A tryptophan, set in a helix among charged side chains and beside hydrophobic strand residues, marks this site on a nuclear transport factor 2 family protein from Herbidospora. The binder was a nanobody (VHH). All structures and outcomes here were computed, not measured, and real binding may differ.

Target sequence: MDPLLPAIQQMIDATNRGDGDALLGAFAEDAVVNVFGRTFEGRDRIAEWNERENIGARTTVVVTGARTTGESTTVAVTVSGEGYNGPGTLTFRTHDTLIDRLDIT

Starting nanobody: QVQLQESGGGLVQPGGSLRLSCAASGFTFSDYDMSWVRQAPGEGREWVSDIYAKGSLAFYADSVKGRFTIARDNVKNTLYLLMDSLKSDDTAVYYCARPPKKRGLPGGEYDHWGQGTQVTVSS

Numbering is sequential along each chain, not by an antibody scheme. Each variant was made from the working design, the best one up to that point.

## Variant 1: CDR3 positions 103 and 105

R103->W with L105->Q made the nanobody a worse predicted binder. R103 had rested against target E53, near the like charge of R38, while L105 lay among target W49, T59, V79 and I104. The variant could not be placed reliably. A polar glutamine plausibly suited that mostly hydrophobic pocket poorly, though the tryptophan may have contributed.

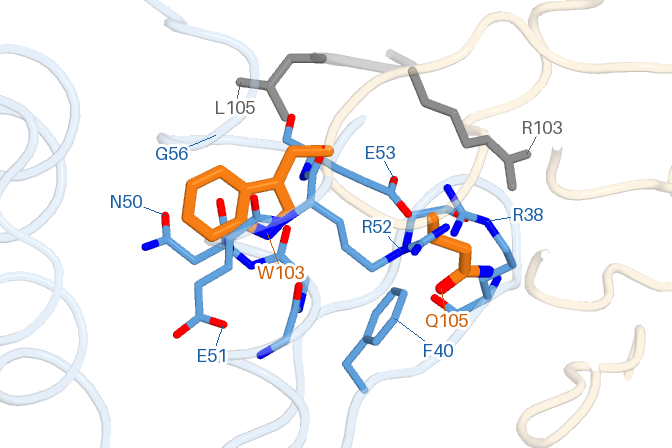
R103->W and L105->Q laid onto the earlier pose, with old side chains gray, new ones orange and target residues, including R38, W49 and E53, blue. Throughout, dashed lines are the polar contacts of just the one model drawn; some don't hold up in repeat predictions, and the text doesn't count them.

## Variant 2: CDR1 position 33 and CDR2 position 59

D33->E with F59->W sent predicted binding sharply downward. D33 had formed a salt bridge with target R52, and F59 had lain against target R38 and F40. Both swaps kept the chemistry but added size, so crowding is possible, although no dependable pose emerged to show it.

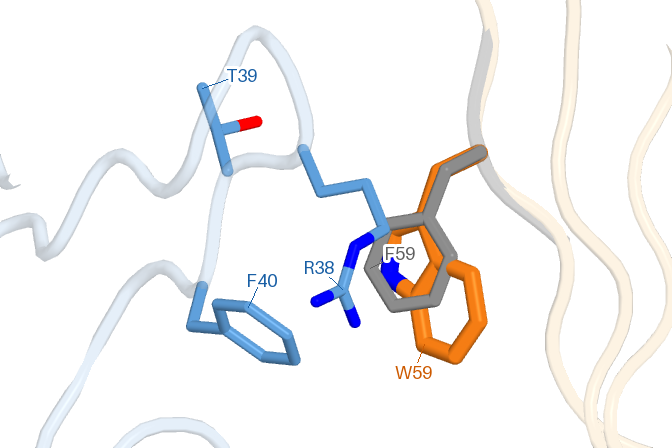
F59->W laid onto the earlier pose, beside target R38, T39 and F40.

## Variant 3: CDR2 position 57 and CDR3 position 109

For L57->R with E109->F, the prediction was better binding. L57 had only leaned on target R45. Arginine kept that contact despite the like charge, adding a salt bridge to target E48 and a hydrogen bond to the T39 backbone. Binder Y52 also gained packing and a hydrogen bond with E48. F109 met target Y84 as the glutamate had, perhaps as a more suitable partner for its ring. Either swap could have supplied the gain, and both entered the working design.

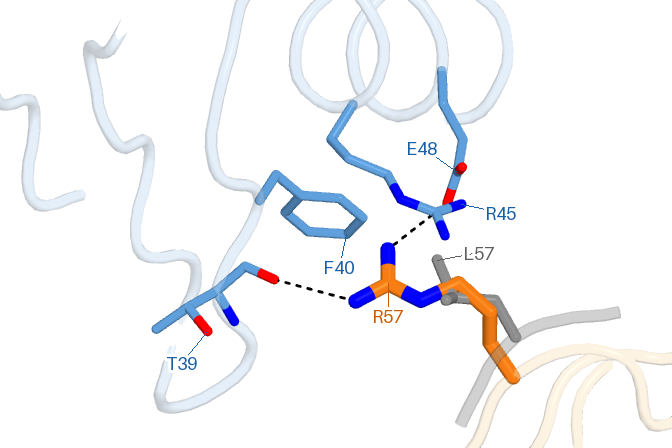
L57->R with target T39, F40, R45 and E48.

## Variant 4: CDR2 position 52 and CDR3 position 108

The Y52->N, G108->K variant was expected to bind far more weakly than the working design. Y52 had hydrogen-bonded to target E48 and packed against E48 and R52, whereas G108 only grazed target F36. The new pose was uncertain. Asparagine may have lacked the reach of tyrosine, or lysine may not have fitted in place of glycine.

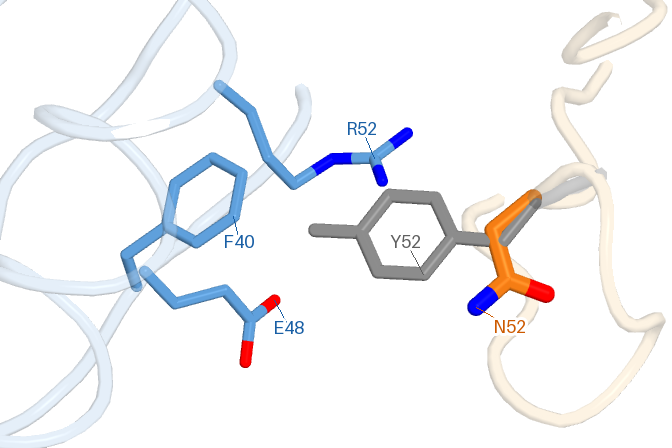
Y52->N laid onto the earlier pose, near target F40, E48 and R52.

## Variant 5: CDR2 positions 57 and 59

R57->K with F59->M made modelled binding worse. Lysine kept the salt bridge to target E48 and stayed near the positive R45, but lost the packing there and the hydrogen bond to target T39. M59 still touched target R38 and F40. Binder D50 and Y52 also stopped packing against target R38 and E48, respectively, suggesting a looser fit across CDR2.

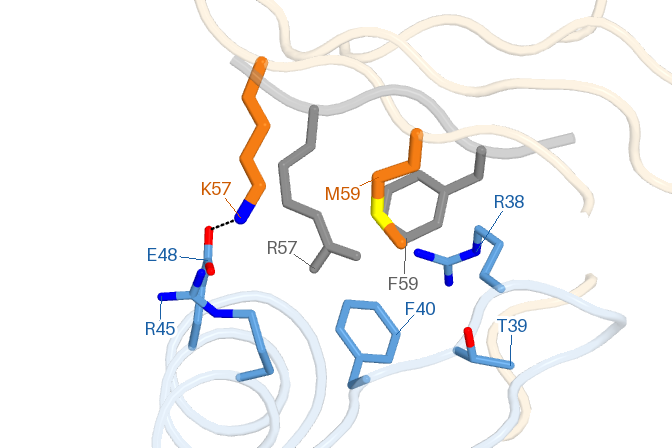
R57->K and F59->M with target R38, T39, F40, R45 and E48.

## Variant 6: CDR2 position 50 and CDR3 position 102

With D50->Q and K102->Y, predicted binding moved downward. Neutral Q50 still touched target R38 but gave up the salt bridge. K102 had hydrogen-bonded to the target G56 backbone and contacted A57 and E82. Tyrosine kept only the E82 contact and added a backbone hydrogen bond with target G83. The lost charge pair is a plausible cause, though not an isolated one.

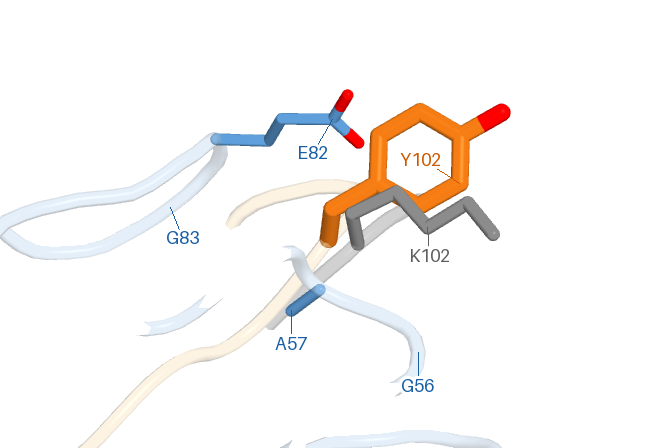
K102->Y with target G56, A57, E82 and G83.

## Variant 7: CDR3 positions 102 and 107

The forecast for K102->T with G107->R was much worse binding. Threonine was probably too short to reproduce the lysine's contacts with target G56, A57 and E82. G107 had just brushed target R38, so an arginine there may have brought both crowding and repulsion. Without a trustworthy pose, neither idea could be checked.

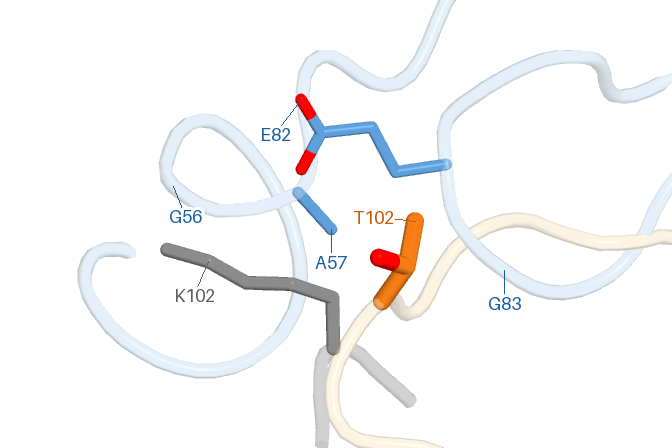
K102->T laid onto the earlier pose, near target G56, A57 and E82.

## Variant 8: CDR2 positions 57 and 59

The R57->H, F59->Q variant was predicted to bind far more weakly than the working design, and its placement was unresolved. Histidine, shorter and mostly neutral, probably could not replace the arginine's bonds to target E48 and T39. Glutamine also removed the aromatic face that had covered target R38 and F40.

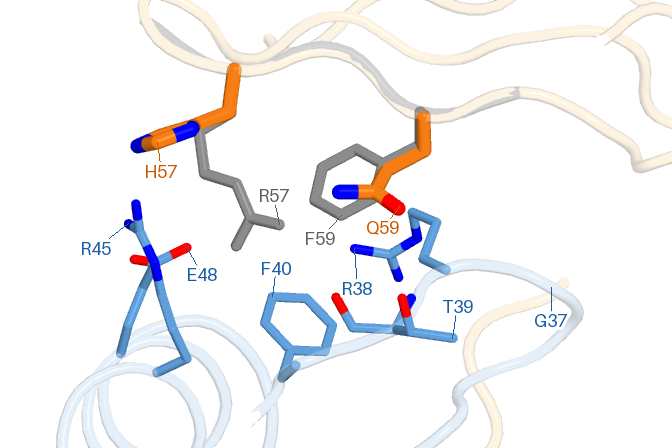
R57->H and F59->Q laid onto the earlier pose, near target R38, F40, R45 and E48.

## Variant 9: CDR2 position 50 and CDR3 position 109

D50->Y with F109->V made the nanobody a far worse binder in the prediction, with no reliable pose. Tyrosine put a bulky neutral ring where aspartate had paired with target R38, and valine offered target Y84 less surface than phenylalanine. Both variants that removed the charge of D50 fared poorly, though each carried a second swap.

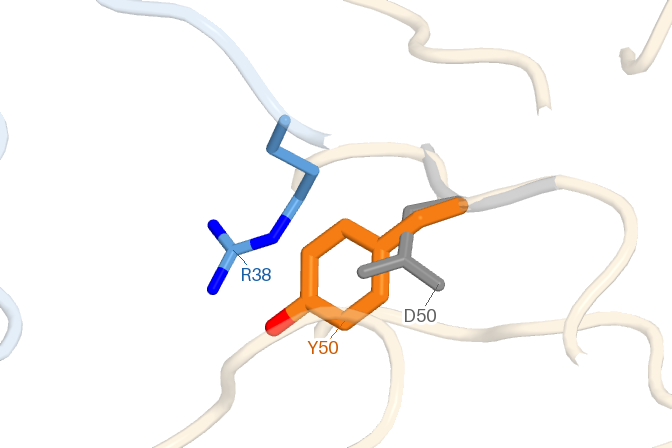
D50->Y laid onto the earlier pose, beside target R38.

## Variant 10: CDR3 positions 105 and 106

L105->P with P106->L sent predicted binding sharply upward. L105 had reached target W49, T59, V79 and I104, while the proline touched only N54 and T59. Next door, P106 had contacted just target Y84, and leucine extended this to V79 and G88. The broader hydrophobic contact at 106 may have outweighed the loss at 105, or moving the proline may have improved the loop's shape. Both swaps were carried forward.

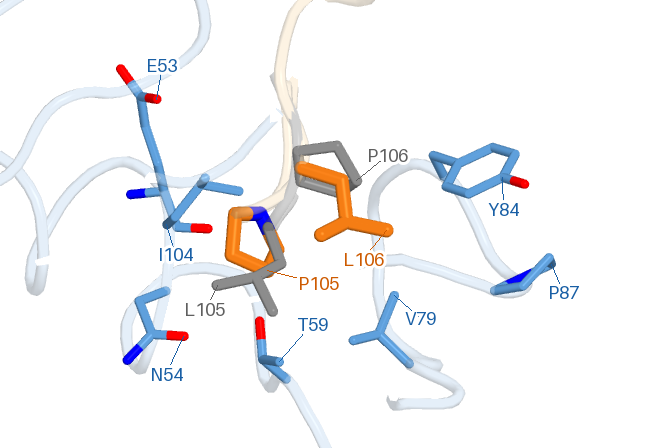
L105->P and P106->L with target N54, T59, V79, Y84 and I104.

## Variant 11: CDR3 positions 106 and 109

In short, L106->M with F109->A meant worse predicted binding. Methionine retained the leucine's contacts with target V79, Y84 and G88 and added L90 and I104. Alanine, however, lost the packing against target Y84 and found no lasting partner. Losing the ring may have cost more than the longer reach returned, or the flexible methionine may itself have been unhelpful.

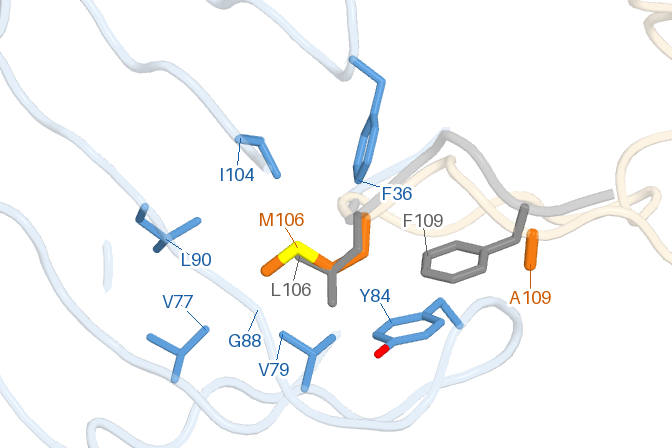
L106->M and F109->A with target V79, Y84, G88, L90 and I104.

## Variant 12: CDR3 positions 103 and 104

The R103->D, G104->K variant was expected to bind much more weakly than the working design and gave no credible pose. Aspartate removed a like charge near target R38 but presumably created one beside target E53, against which R103 had packed. G104 had lightly touched target E53, A57 and G83, where a lysine may have lacked room.

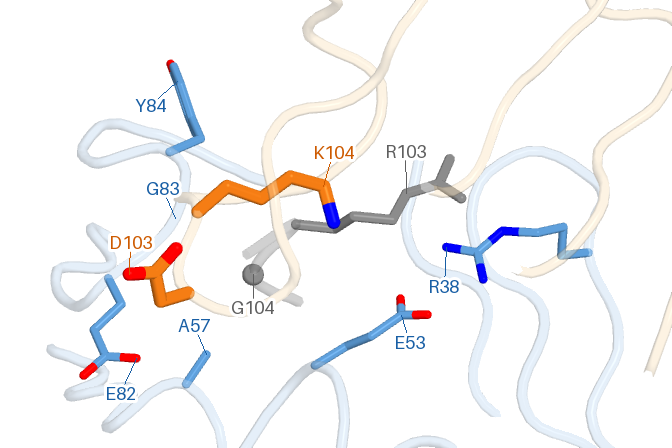
R103->D and G104->K laid onto the earlier pose, near target R38, E53, A57 and G83.

## Variant 13: CDR3 positions 102 and 105

K102->R with P105->L made modelled binding better. K102 had by this stage been packing against target E82 and forming a salt bridge with it. Arginine kept both and added hydrogen bonds to the target backbone at R52, G56 and G83. Where P105 had met target N54 and T59, leucine reached W49, T59, V79, L90 and I104. It also made a backbone hydrogen bond with target E53, plausibly through the amide hydrogen that proline lacks. Binder R103 gained packing against target R38. Both swaps joined the working design.

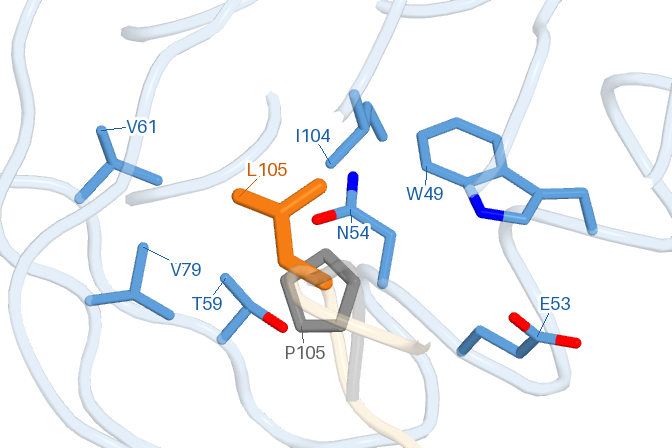
P105->L with target W49, E53, T59, V79 and I104.

## Variant 14: CDR1 position 33 and CDR3 position 108

With D33->Y and G108->P, predicted binding fell steeply, and the complex could not be modelled with confidence. Tyrosine could not supply the aspartate's salt bridge to target R52. G108 had scarcely met target F36, so any harm from proline may have come through the loop's backbone.

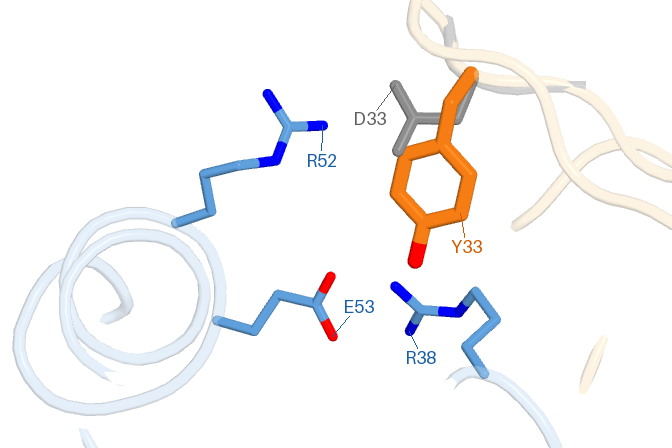
D33->Y laid onto the earlier pose, near target R38, R52 and E53.

## Variant 15: CDR3 positions 102 and 105

For R102->K with L105->I, the prediction was essentially no change, and the working design stayed. Lysine kept the hydrogen bond to target G56 and touched A57 and E82, but lost the salt bridge and the bonds to target R52 and G83. Isoleucine preserved the leucine's contacts and added target N54, while binder G104 gained a backbone hydrogen bond with target E53. This variant differed from the lower-ranked variant 10 only at 105, indirectly favoring isoleucine over proline there.

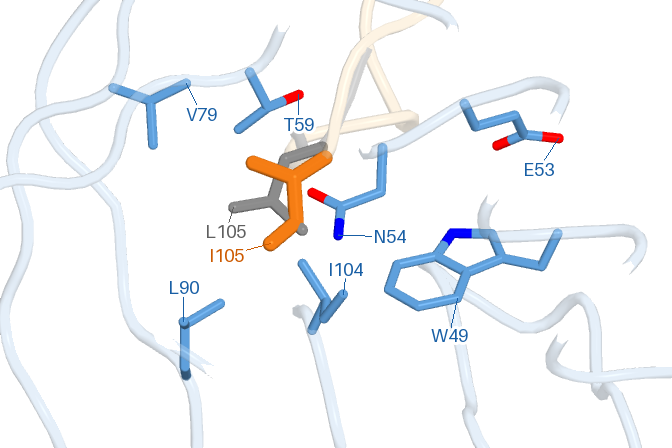
L105->I with target W49, E53, N54, T59, V79, L90 and I104.

## Variant 16: CDR1 position 33 and CDR3 position 105

The D33->N, L105->R variant was predicted to bind far more weakly than the working design. Asparagine removed the charge that had paired with target R52, and arginine would have had to bury a charge among target W49, V79, L90 and I104. Either could explain the drop, and no firm pose was obtained.

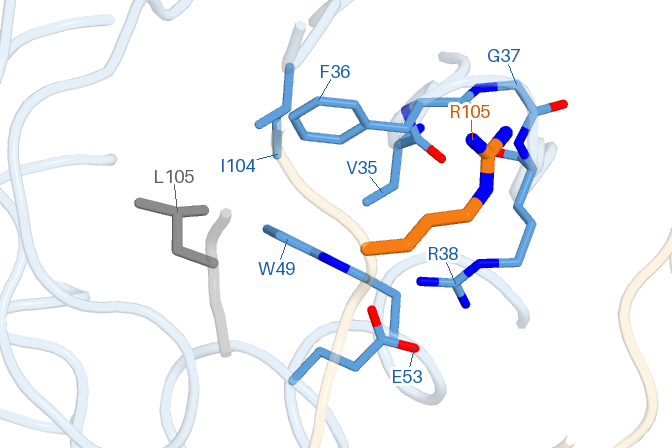
L105->R laid onto the earlier pose, near target F36, R38, W49, E53 and I104.

## Variant 17: CDR3 positions 105 and 106

L105->P with L106->F made computed binding far worse. Proline retreated to target N54 and T59, giving up the deeper packing and the backbone bond with E53. Phenylalanine kept the contacts of L106 and added target V77, L90 and I104, yet binder R102 lost its hydrogen bonds to target R52, G56 and G83. Since P105 had been tolerated beside leucine in variant 10, the larger ring may have displaced the loop.

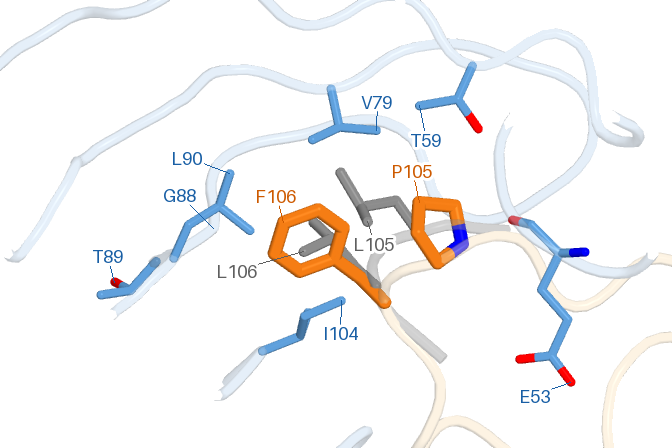
L105->P and L106->F with target E53, T59, V79, G88, L90 and I104.

## The resulting design and the site's preferences

Variant 13 was the best overall, with far better predicted binding than the start and a confidently modelled interface. Its net swaps were L57->R, K102->R, P106->L and E109->F.

Final nanobody: QVQLQESGGGLVQPGGSLRLSCAASGFTFSDYDMSWVRQAPGEGREWVSDIYAKGSRAFYADSVKGRFTIARDNVKNTLYLLMDSLKSDDTAVYYCARPPKRRGLLGGFYDHWGQGTQVTVSS

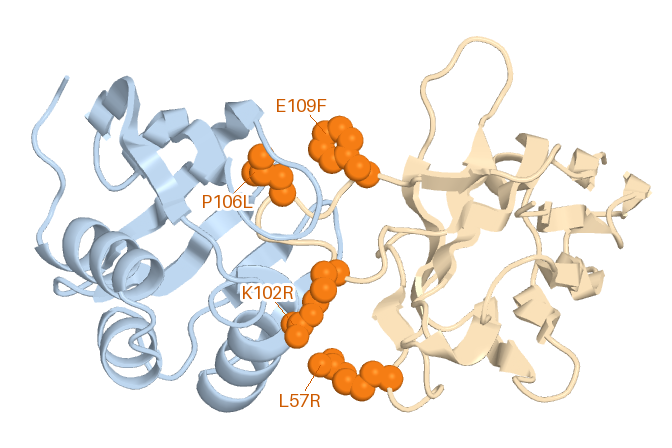
The whole final complex, with the target pale blue, the binder pale orange and side chains that differ from the start as orange spheres.

Because swaps came in pairs, preferences at single positions are inferences. On the charged part of the site, the predictions favored complementary partners: binder D33 for target R52, D50 for target R38, and R57 and Y52 for target E48. Binder F59 and framework W47, which was never varied, supplied aromatic packing around target R38.

In CDR3, they favored leucine or isoleucine at 105 for the pocket by target W49, leucine at 106 against target V79 and Y84, and phenylalanine at 109 beside that same tyrosine. Long, positive side chains suited 102 and 103, next to target E82 and E53.

The predictions went against variants that altered D33 or D50, shrank Y52, R57 or F109, replaced F59, put a polar or charged residue at 105, enlarged L106, or replaced the binder's glycines at 104, 107 and 108.